User: The target is L-rhamnose mutarotase from Phaeobacter sp. HF9A, and the binder is a nanobody.

Target sequence: MIQRVGRVIGIKPEGIARYKELHSKPWPEIIERLKERNIQNFSIFLREPENLLFSYWEYTGSDYEADFARNSEDQQSKEWWNITSSLQSPLDSKAKDDWWSPMEQVFFQE

Starting nanobody: QVQLVESGGGLVQAGGSLRLSCAASGSDSSIYLMGWYRQAPGKQRELVAAINLDGDTYYADSVKGRFTLSRDNAKNTVYLQMNSLKPEDTAVYYCNVPYGGLYWGQGTQVTVSS

The predicted pose of the binder on its target:
């Protein structure tokens, strides 16, 4: 069963140009890591002037926590996450339990 | 796999201080983003503070100016210095890696009495 995951986070205004540049030509190791974690159809949308990032992905694996608990990251993956996290601003939402705030899926049509 | 162990909790009077530690171990313990979360009984877990490899930090508004996060990359340990504690800071504190999908540990209890 495919799990569809939507999340939202803020982005620093001064980081928007860098964020777009990074994602216009993502590093091959990042793409491979997504495949290894059983992630497909990963999209990130930027909303200005509110400076919000909305992400959507599909998880096709059977054990989400095990797939994401792996920490044998290559050096480029570690640097990628370090750069992107420095550009992001977690929302001050009282309901969130992670860096990106989860969103409830309220509609899906194949 | 990475294992995270929280320590340093306890009982303190309002206005007091505690220092929490989150030690990471495992086959590859280089963690690029580490966060402290807290959960009071009957409440949702919330991100309190996070720090990346460069030392850039995030703090929830409820703790800004009172909590300070730091990391020692050589020891793979993140510290949360909690000052000017309030009864509303009472919770079990957990460390985790955002997007890492690590299992939540037992946490460390912080209790602030008025």
């Amino acid at each position: 069963m495919i799990q569809r995951v939507g999340r939202v986070i803020g982005i620093k205004p001064e980081g928007i140009a860098r964020y777009k540049e990074l994602h216009s030509k993502p590093w091959p190791e990042i793409i491979e890591r997504l495949k290894e974690r059983n992630i497909q159809n990963f999209s990130i949308f930027l909303r200005e002037p509110e400076n919000l990032l909305f992400s959507y992905w599909e998880y096709t694996g059977s054990d989400y926590e095990a797939d994401f608990a792996r920490n044998s990251e290559d050096q480029q993956s570690k640097e990628w996450w370090n750069i992107t996290s420095s550009l992001q601003s977690p929302l001050d939402s009282k309901a969130k339990d992670d860096w990106w705030s989860p969103m409830e899926q309220v509609f899906f049509q194949e | 796999q990475v294992q995270l162990v929280e320590s340093g909790g306890g009982l303190v009077q309002a206005g007091g201080s505690l220092r929490l530690s989150c030690a990471a171990s495992g086959s590859d313990s280089s963690i690029y983003l580490m966060g402290w979360y807290r959960q009071a009984p009957g409440k949702q877990r919330e991100l309190v503070a996070a720090i990346n490899l460069d030392g850039d930090t995030y703090y929830a508004d409820s703790v800004k100016g009172r909590f300070t996060l730091s990391r020692d990359n050589a020891k793979n340990t993140v510290y949360l210095q909690m000052n000017s504690l309030k009864p509303e800071d009472t919770a079990v504190y957990y460390c985790n890696v955002p997007y890492g999908g690590l299992y939540w540990g037992q946490g460390t209890q912080v209790t602030v009495s008025s």

Where is the site?

Reply: It spans a helical stretch around target Trp81 and Asn82 and a loop carrying Pro90, Asp98 and Trp99. Numbering runs sequentially along each chain, without an antibody scheme. All structures and binding effects here are predictions, not measurements.

User: Binder Asp54, in CDR2, hydrogen-bonds to target Asn82 through both side chain and backbone. Would Asp54 to Asn make a stronger or weaker candidate?

Reply: Neither; it is predicted to be equivalent. Asn54 only grazes Asn82, suggesting that the aspartate's bonds are dispensable. The starting nanobody remains the working design.

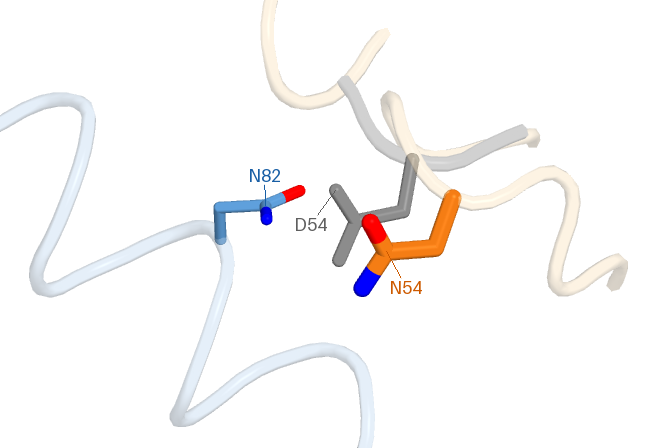
Asp54 to Asn beside target Asn82, with the old side chain gray, the new one orange and target residues blue. The close-ups each come from a single predicted structure, whose polar contacts are dashed; only those that persist from model to model count as bonds in the text.

User: Binder Asp28, in CDR1, brushes target Asn71, Ser72, Glu73 and Lys78, while Gly101, in CDR3, brushes Phe68. Is binding gained or reduced with Asp28 to Val plus Gly101 to Leu?

Reply: Reduced, in the prediction, with no reliable pose. Valine may suit that polar patch poorly, but either substitution could be responsible.

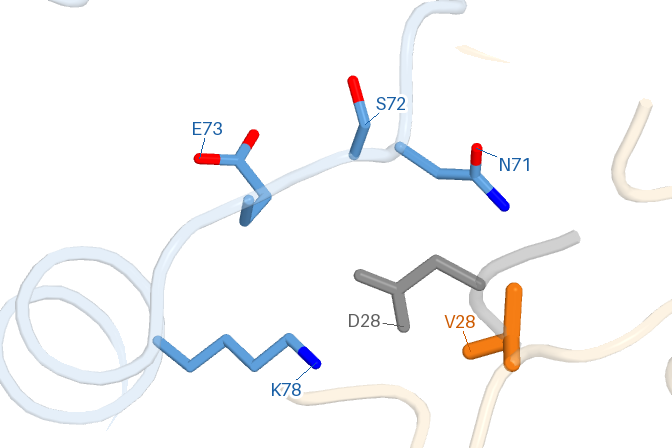
Asp28 to Val, overlaid on the earlier pose, with target Asn71, Ser72, Glu73 and Lys78.

User: Does Gly101 to Met alone, at that light contact with target Phe68, give a stronger binder than the working design?

Reply: No, it is modelled as equivalent. Met101 rests against target Trp81, but binder Ser30 and Asp54 lose their hydrogen bonds, perhaps cancelling any benefit.

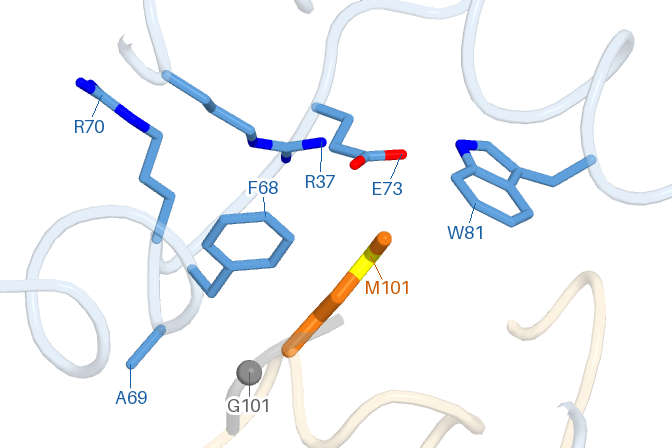
Gly101 to Met, with the old binder overlaid on the new pose, near target Phe68 and Trp81.

User: Binder Tyr32 lies against target Glu73, Lys78 and Trp81, Tyr58 against Pro90 and Trp99, and Tyr103 against Glu65. Would I regret ordering Tyr32 to Asp, Tyr58 to Met and Tyr103 to Asn together?

Reply: Probably; predicted binding gets worse, and the mutant's placement is uncertain. Removing these rings plausibly costs packing surface, though their individual shares are unknown.

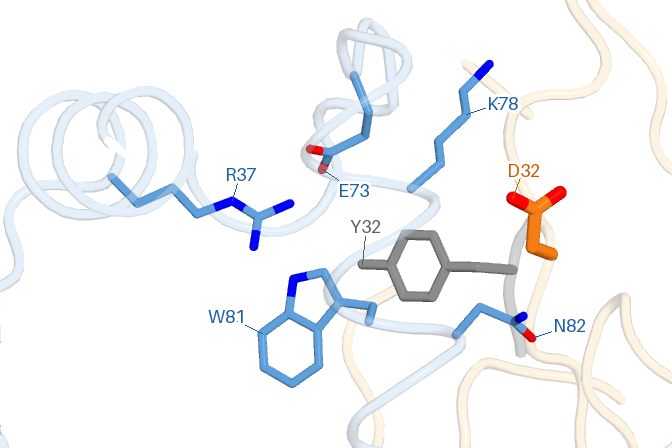
Tyr32 to Asp, overlaid on the earlier pose, with target Glu73, Lys78 and Trp81.

User: Back at binder Asp54 and its bonds to target Asn82, is Asp54 to His a stronger or weaker candidate?

Reply: Neither, by the prediction. His54 keeps hydrogen bonding to Asn82 and also reaches target Glu79. The added bond brings no evident gain, so the position seems tolerant of different polar side chains.

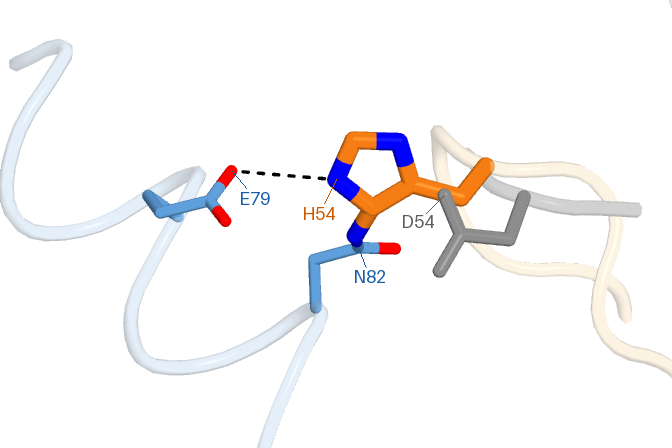
Asp54 to His with target Glu79 and Asn82.

User: Binder Ser30 hydrogen-bonds to target Lys78, and Tyr58 covers Pro90 and Trp99. Is binding gained or reduced with Ser30 to Tyr plus Tyr58 to Glu?

Reply: It is computed to be reduced, and no convincing pose emerges. Glutamate seems a poor partner for those nonpolar rings, although the bulk added at position 30 could also matter.

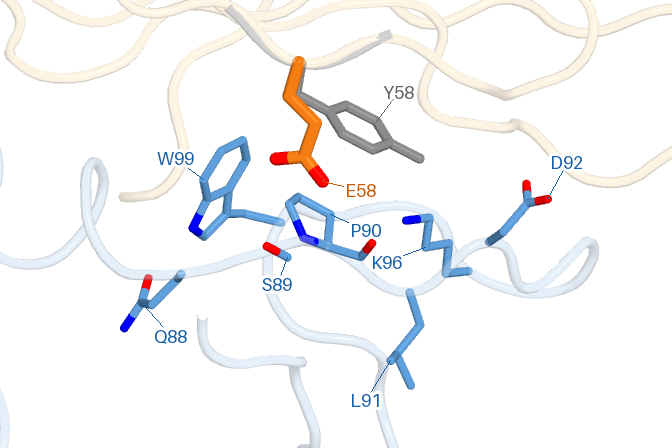
Tyr58 to Glu, overlaid on the earlier pose, with target Pro90, Asp92 and Trp99.

User: Take Asp54 to Ser, again beside target Asn82, with Gly100 to Ala, where the binder's glycine skims target Phe68 and Ala69. Is that stronger than the working design?

Reply: Yes, it is predicted to be stronger, and it becomes the working design. Ser54 retains a hydrogen bond to Asn82, Ala100 has no persistent target contact, and binder Leu47 now meets target Asp98. Serine may fit more easily, or alanine may stiffen CDR3; neither is tested alone.

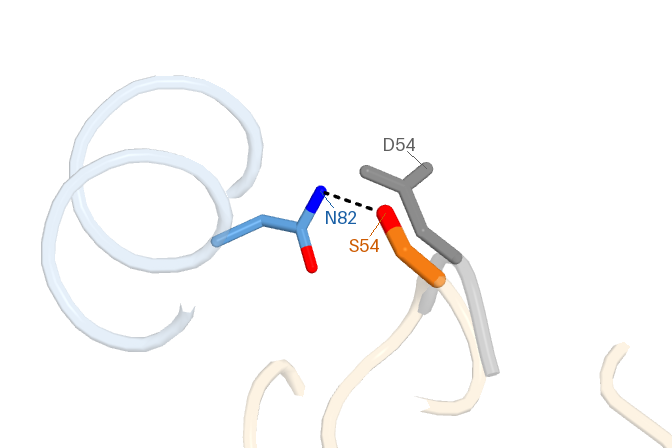
Asp54 to Ser with target Asn82.

User: Binder Asp56, in CDR2, hardly reaches target Ser86. Would I regret ordering Asp56 to Asn?

Reply: No, it improves predicted binding and is carried forward. Asn56 packs against Ser86 and hydrogen-bonds to it, while binder Asn52 gains bonds to target Asn82 and Ser86. A neutral amide can donate as well as accept hydrogen bonds, which probably helps this polar network form.

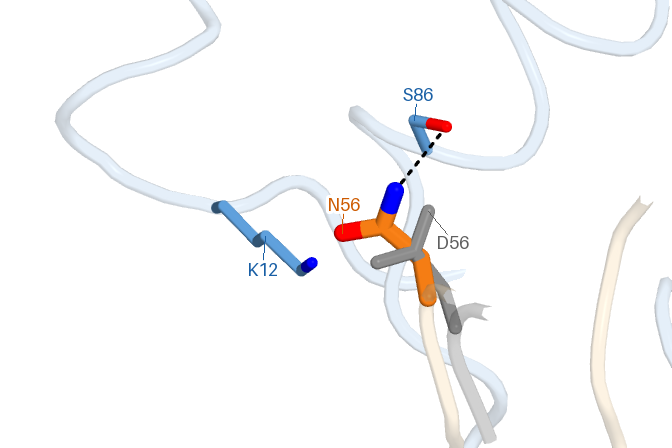
Asp56 to Asn with target Lys12 and Ser86.

User: Binder Asn52 now bonds to target Asn82, Ser85 and Ser86, while Gly101 has no lasting contact. Is Asn52 to Ala with Gly101 to Ser a stronger or weaker candidate?

Reply: Much weaker, in the prediction, with no dependable pose. Alanine cannot make the amide's hydrogen bonds, which is the likeliest cause, though Ser101 may contribute.

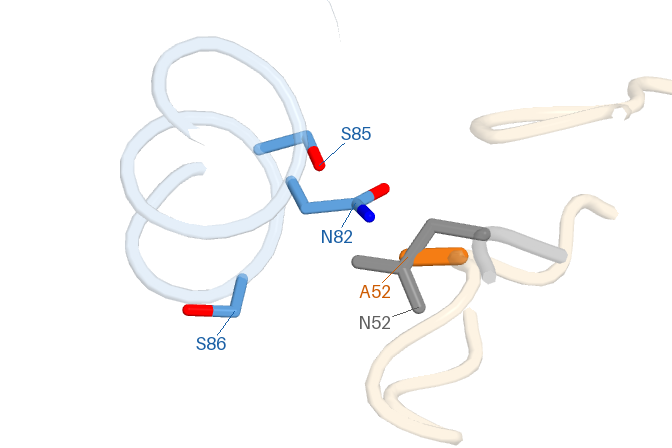
Asn52 to Ala with target Asn82, Ser85 and Ser86.

User: In the working design, binder Asp28 bonds to the backbone of target Glu73, close to its negative charge, and Tyr32 leans on Trp81. Is binding gained or reduced with Asp28 to Glu plus Tyr32 to Lys?

Reply: Predicted binding falls sharply, and the pose is unresolved. Lysine gives up the aromatic contact and could bring a positive charge near target Lys78. The longer acid at position 28 may also fit poorly.

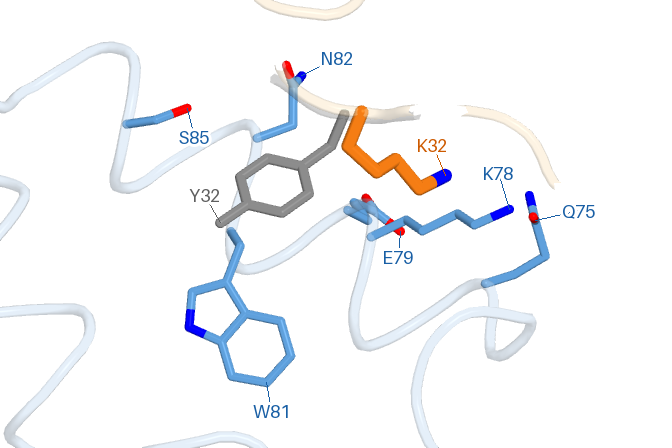
Tyr32 to Lys, overlaid on the earlier pose, with target Lys78 and Trp81.

User: Binder Leu33, in CDR1, sits on target Trp99, and Gly101 has no regular partner. Does Leu33 to Ile with Gly101 to Ala beat the working design?

Reply: No, it is modelled as weaker. Ile33 still sits on Trp99 and Ala101 finds no partner, so the contacts don't explain the loss.

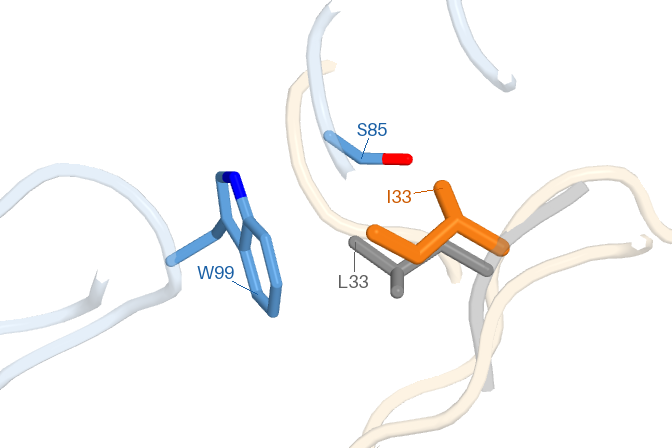
Leu33 to Ile with target Ser85 and Trp99.

User: Would I regret ordering Leu33 to Phe alone, at the same contact with target Trp99?

Reply: Probably; computed binding gets worse. Phe33 touches both Trp99 and target Ser85, and binder Tyr99 picks up contacts too. Extra contact evidently need not help, and leucine's shape may simply fit here better.

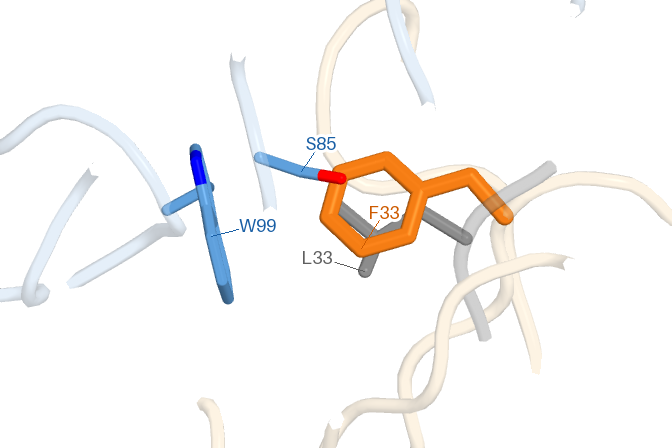
Leu33 to Phe with target Ser85 and Trp99.

User: Binder Asp28 bonds to target Glu73's backbone, and Asn56 to Ser86. Is Asp28 to Trp with Asn56 to Glu a stronger or weaker candidate?

Reply: Weaker, the prediction suggests. Trp28 lies against target Ser72, and Glu56 forms a salt bridge with target Lys12. However, binder Asn52 loses its bonds to Ser85, Ser86 and the Asn82 backbone, which may outweigh the new charge pair.

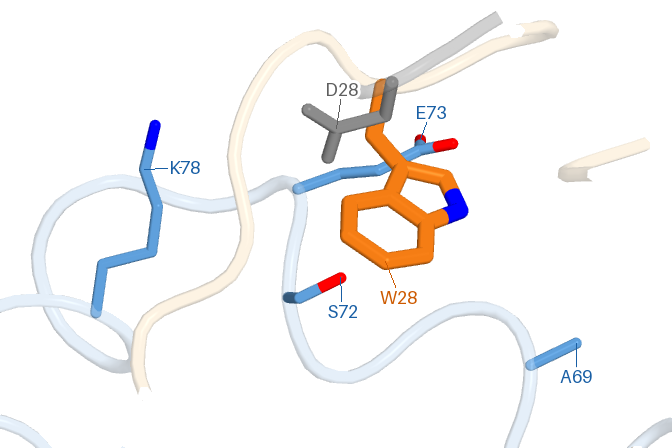
Asp28 to Trp with target Ala69, Ser72, Glu73 and Lys78.

User: Consider Leu33 to Ile over target Trp99, Asn56 to Asp at the bond to target Ser86, and Gly101 to Arg, where the glycine has no stable contact. Is binding gained or reduced?

Reply: Greatly reduced, as modelled, and the nanobody shifts position. Ile33 stays on Trp99 and Arg101 pairs with target Asp98, but Asp56 only grazes Ser86 and binder Asn52 loses its bond there. Undoing the earlier gain at position 56 probably accounts for part of the drop.

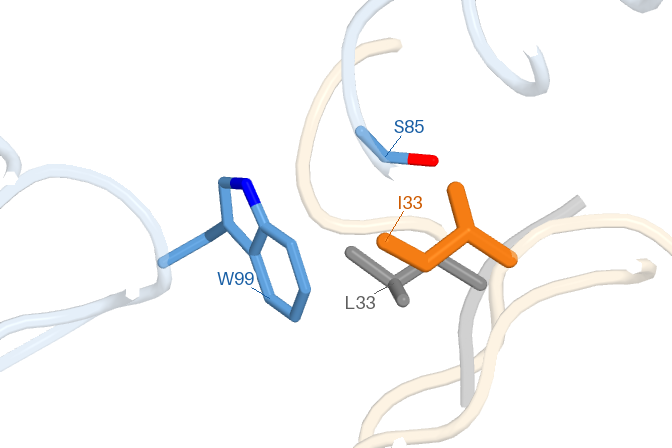
Leu33 to Ile with target Ser85 and Trp99.

User: Binder Tyr58 lies on target Pro90 and Trp99, while Met34 and Tyr103 now have no consistent target contact. Do Met34 to Leu, Tyr58 to Trp and Tyr103 to Ser together give a stronger binder than the working design?

Reply: Yes, stronger by prediction, and this mutant becomes the working design. Trp58 packs against Pro90 and hydrogen-bonds to its backbone, while binder Tyr99 gains contact with target Arg7 and Asp98. An indole offers both a broad face and a hydrogen-bond donor, making it a plausible contributor. Leu34 and Ser103 stay off the target but could help indirectly.

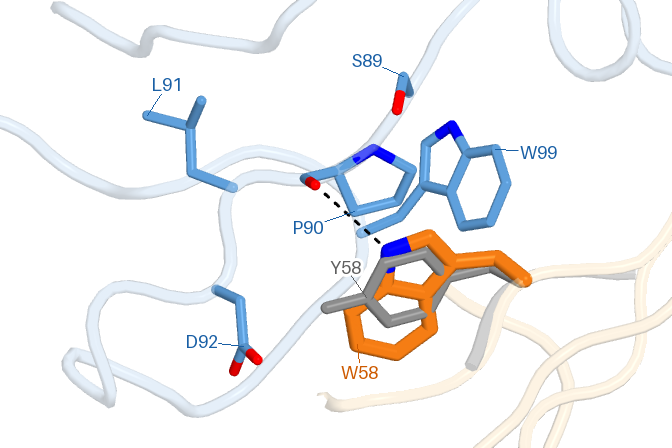
Tyr58 to Trp with target Pro90, Leu91 and Trp99.

User: Binder Asn52 bonds to target Asn82, Ser85 and Ser86, Trp58 holds Pro90, and Pro98 rests on Trp99. Would I regret ordering Asn52 to Leu, Trp58 to Phe and Pro98 to Ser together?

Reply: Probably; predicted binding is far worse, with no trustworthy pose. Leucine and phenylalanine lack the hydrogen-bonding groups they replace, and serine loses proline's rigid ring. Any of these could matter.

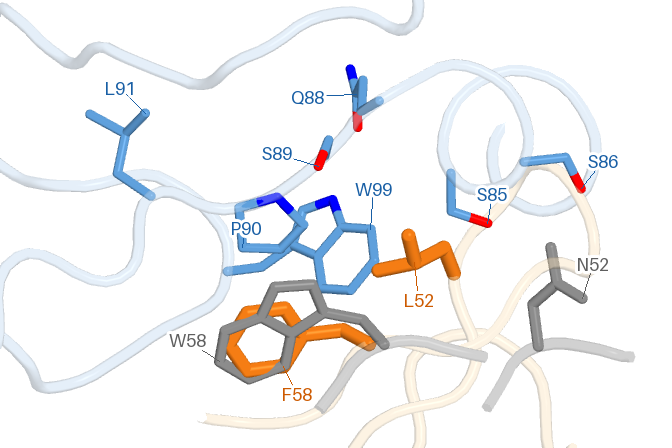
Asn52 to Leu and Trp58 to Phe, overlaid on the earlier pose, with target Ser85, Ser86, Pro90 and Trp99.

User: Is Asn52 to Tyr alone, amid those bonds to target Asn82, Ser85 and Ser86, a stronger or weaker candidate?

Reply: Far weaker, it is predicted, and its placement is unclear. This isolates position 52 as sensitive. The large ring probably cannot reproduce the compact amide's bonds, consistent with the mutants carrying alanine or leucine there.

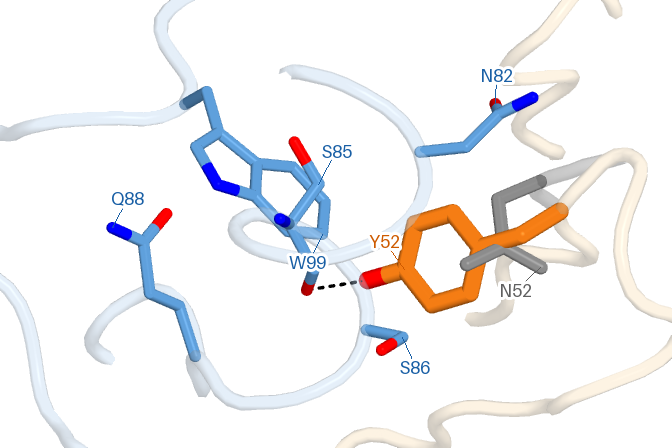
Asn52 to Tyr with target Asn82, Ser85 and Ser86.

User: Binder Ser30 now only brushes target Lys78. Is binding gained or reduced with Ser30 to Ile?

Reply: Neither; predicted binding is about unchanged, so the working design stays. Ile30 touches Lys78 just as lightly, suggesting a peripheral position.

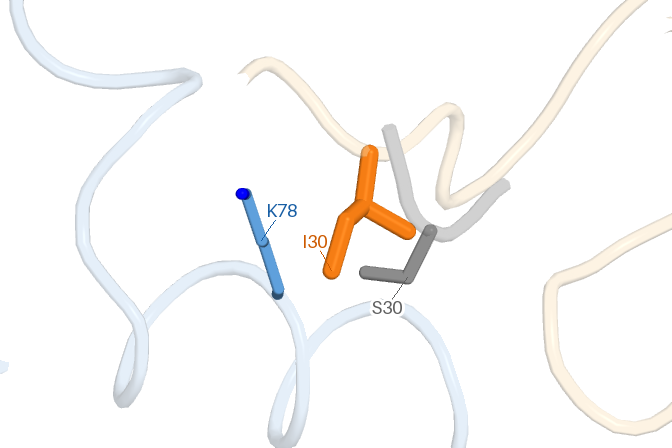
Ser30 to Ile with target Lys78.

User: Which design is best overall?

Reply: The one combining Met34 to Leu, Asp54 to Ser, Asp56 to Asn, Tyr58 to Trp, Gly100 to Ala and Tyr103 to Ser. Its predicted binding is far better than the start's, with moderate confidence in the modelled interface.

Final nanobody: QVQLVESGGGLVQAGGSLRLSCAASGSDSSIYLLGWYRQAPGKQRELVAAINLSGNTWYADSVKGRFTLSRDNAKNTVYLQMNSLKPEDTAVYYCNVPYAGLSWGQGTQVTVSS

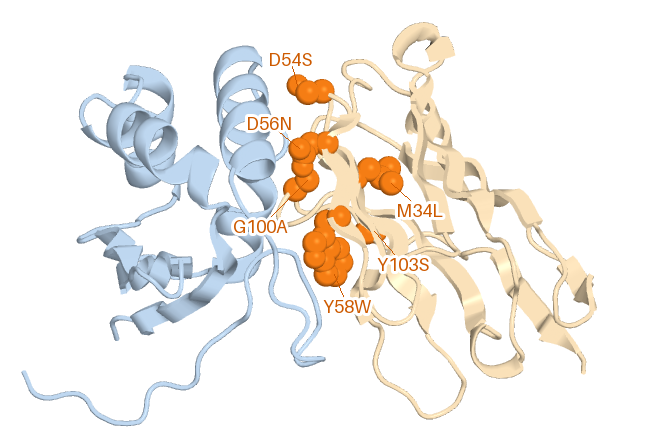
The final complex, with the target pale blue, the binder pale orange and side chains that differ from the start as orange spheres.

User: What does this target want from a binder?

Reply: The predictions favor compact, neutral polar side chains facing target Asn82, Ser85 and Ser86. Binder Asn52 is central, supported by Asn56, while position 54 is more forgiving.

They also favor nonpolar surfaces against the target's rings: binder Tyr32 on Trp81, Leu33 and Pro98 on Trp99, and Trp58 on Pro90, where it also bonds to the backbone. Binder Tyr99 spans target Trp81, Trp99 and Trp100, Tyr37 bonds to target Asp98, and Asp28 forms a salt bridge with target Lys78, though none of these three is tested alone.

They argue against replacing Asn52, putting an acid at 56 or phenylalanine at 33 and, less certainly, swapping the aromatics at 32 and 58 for charged residues. A new salt bridge is not expected to pay off if the hydrogen bonds around Asn52 are lost along the way.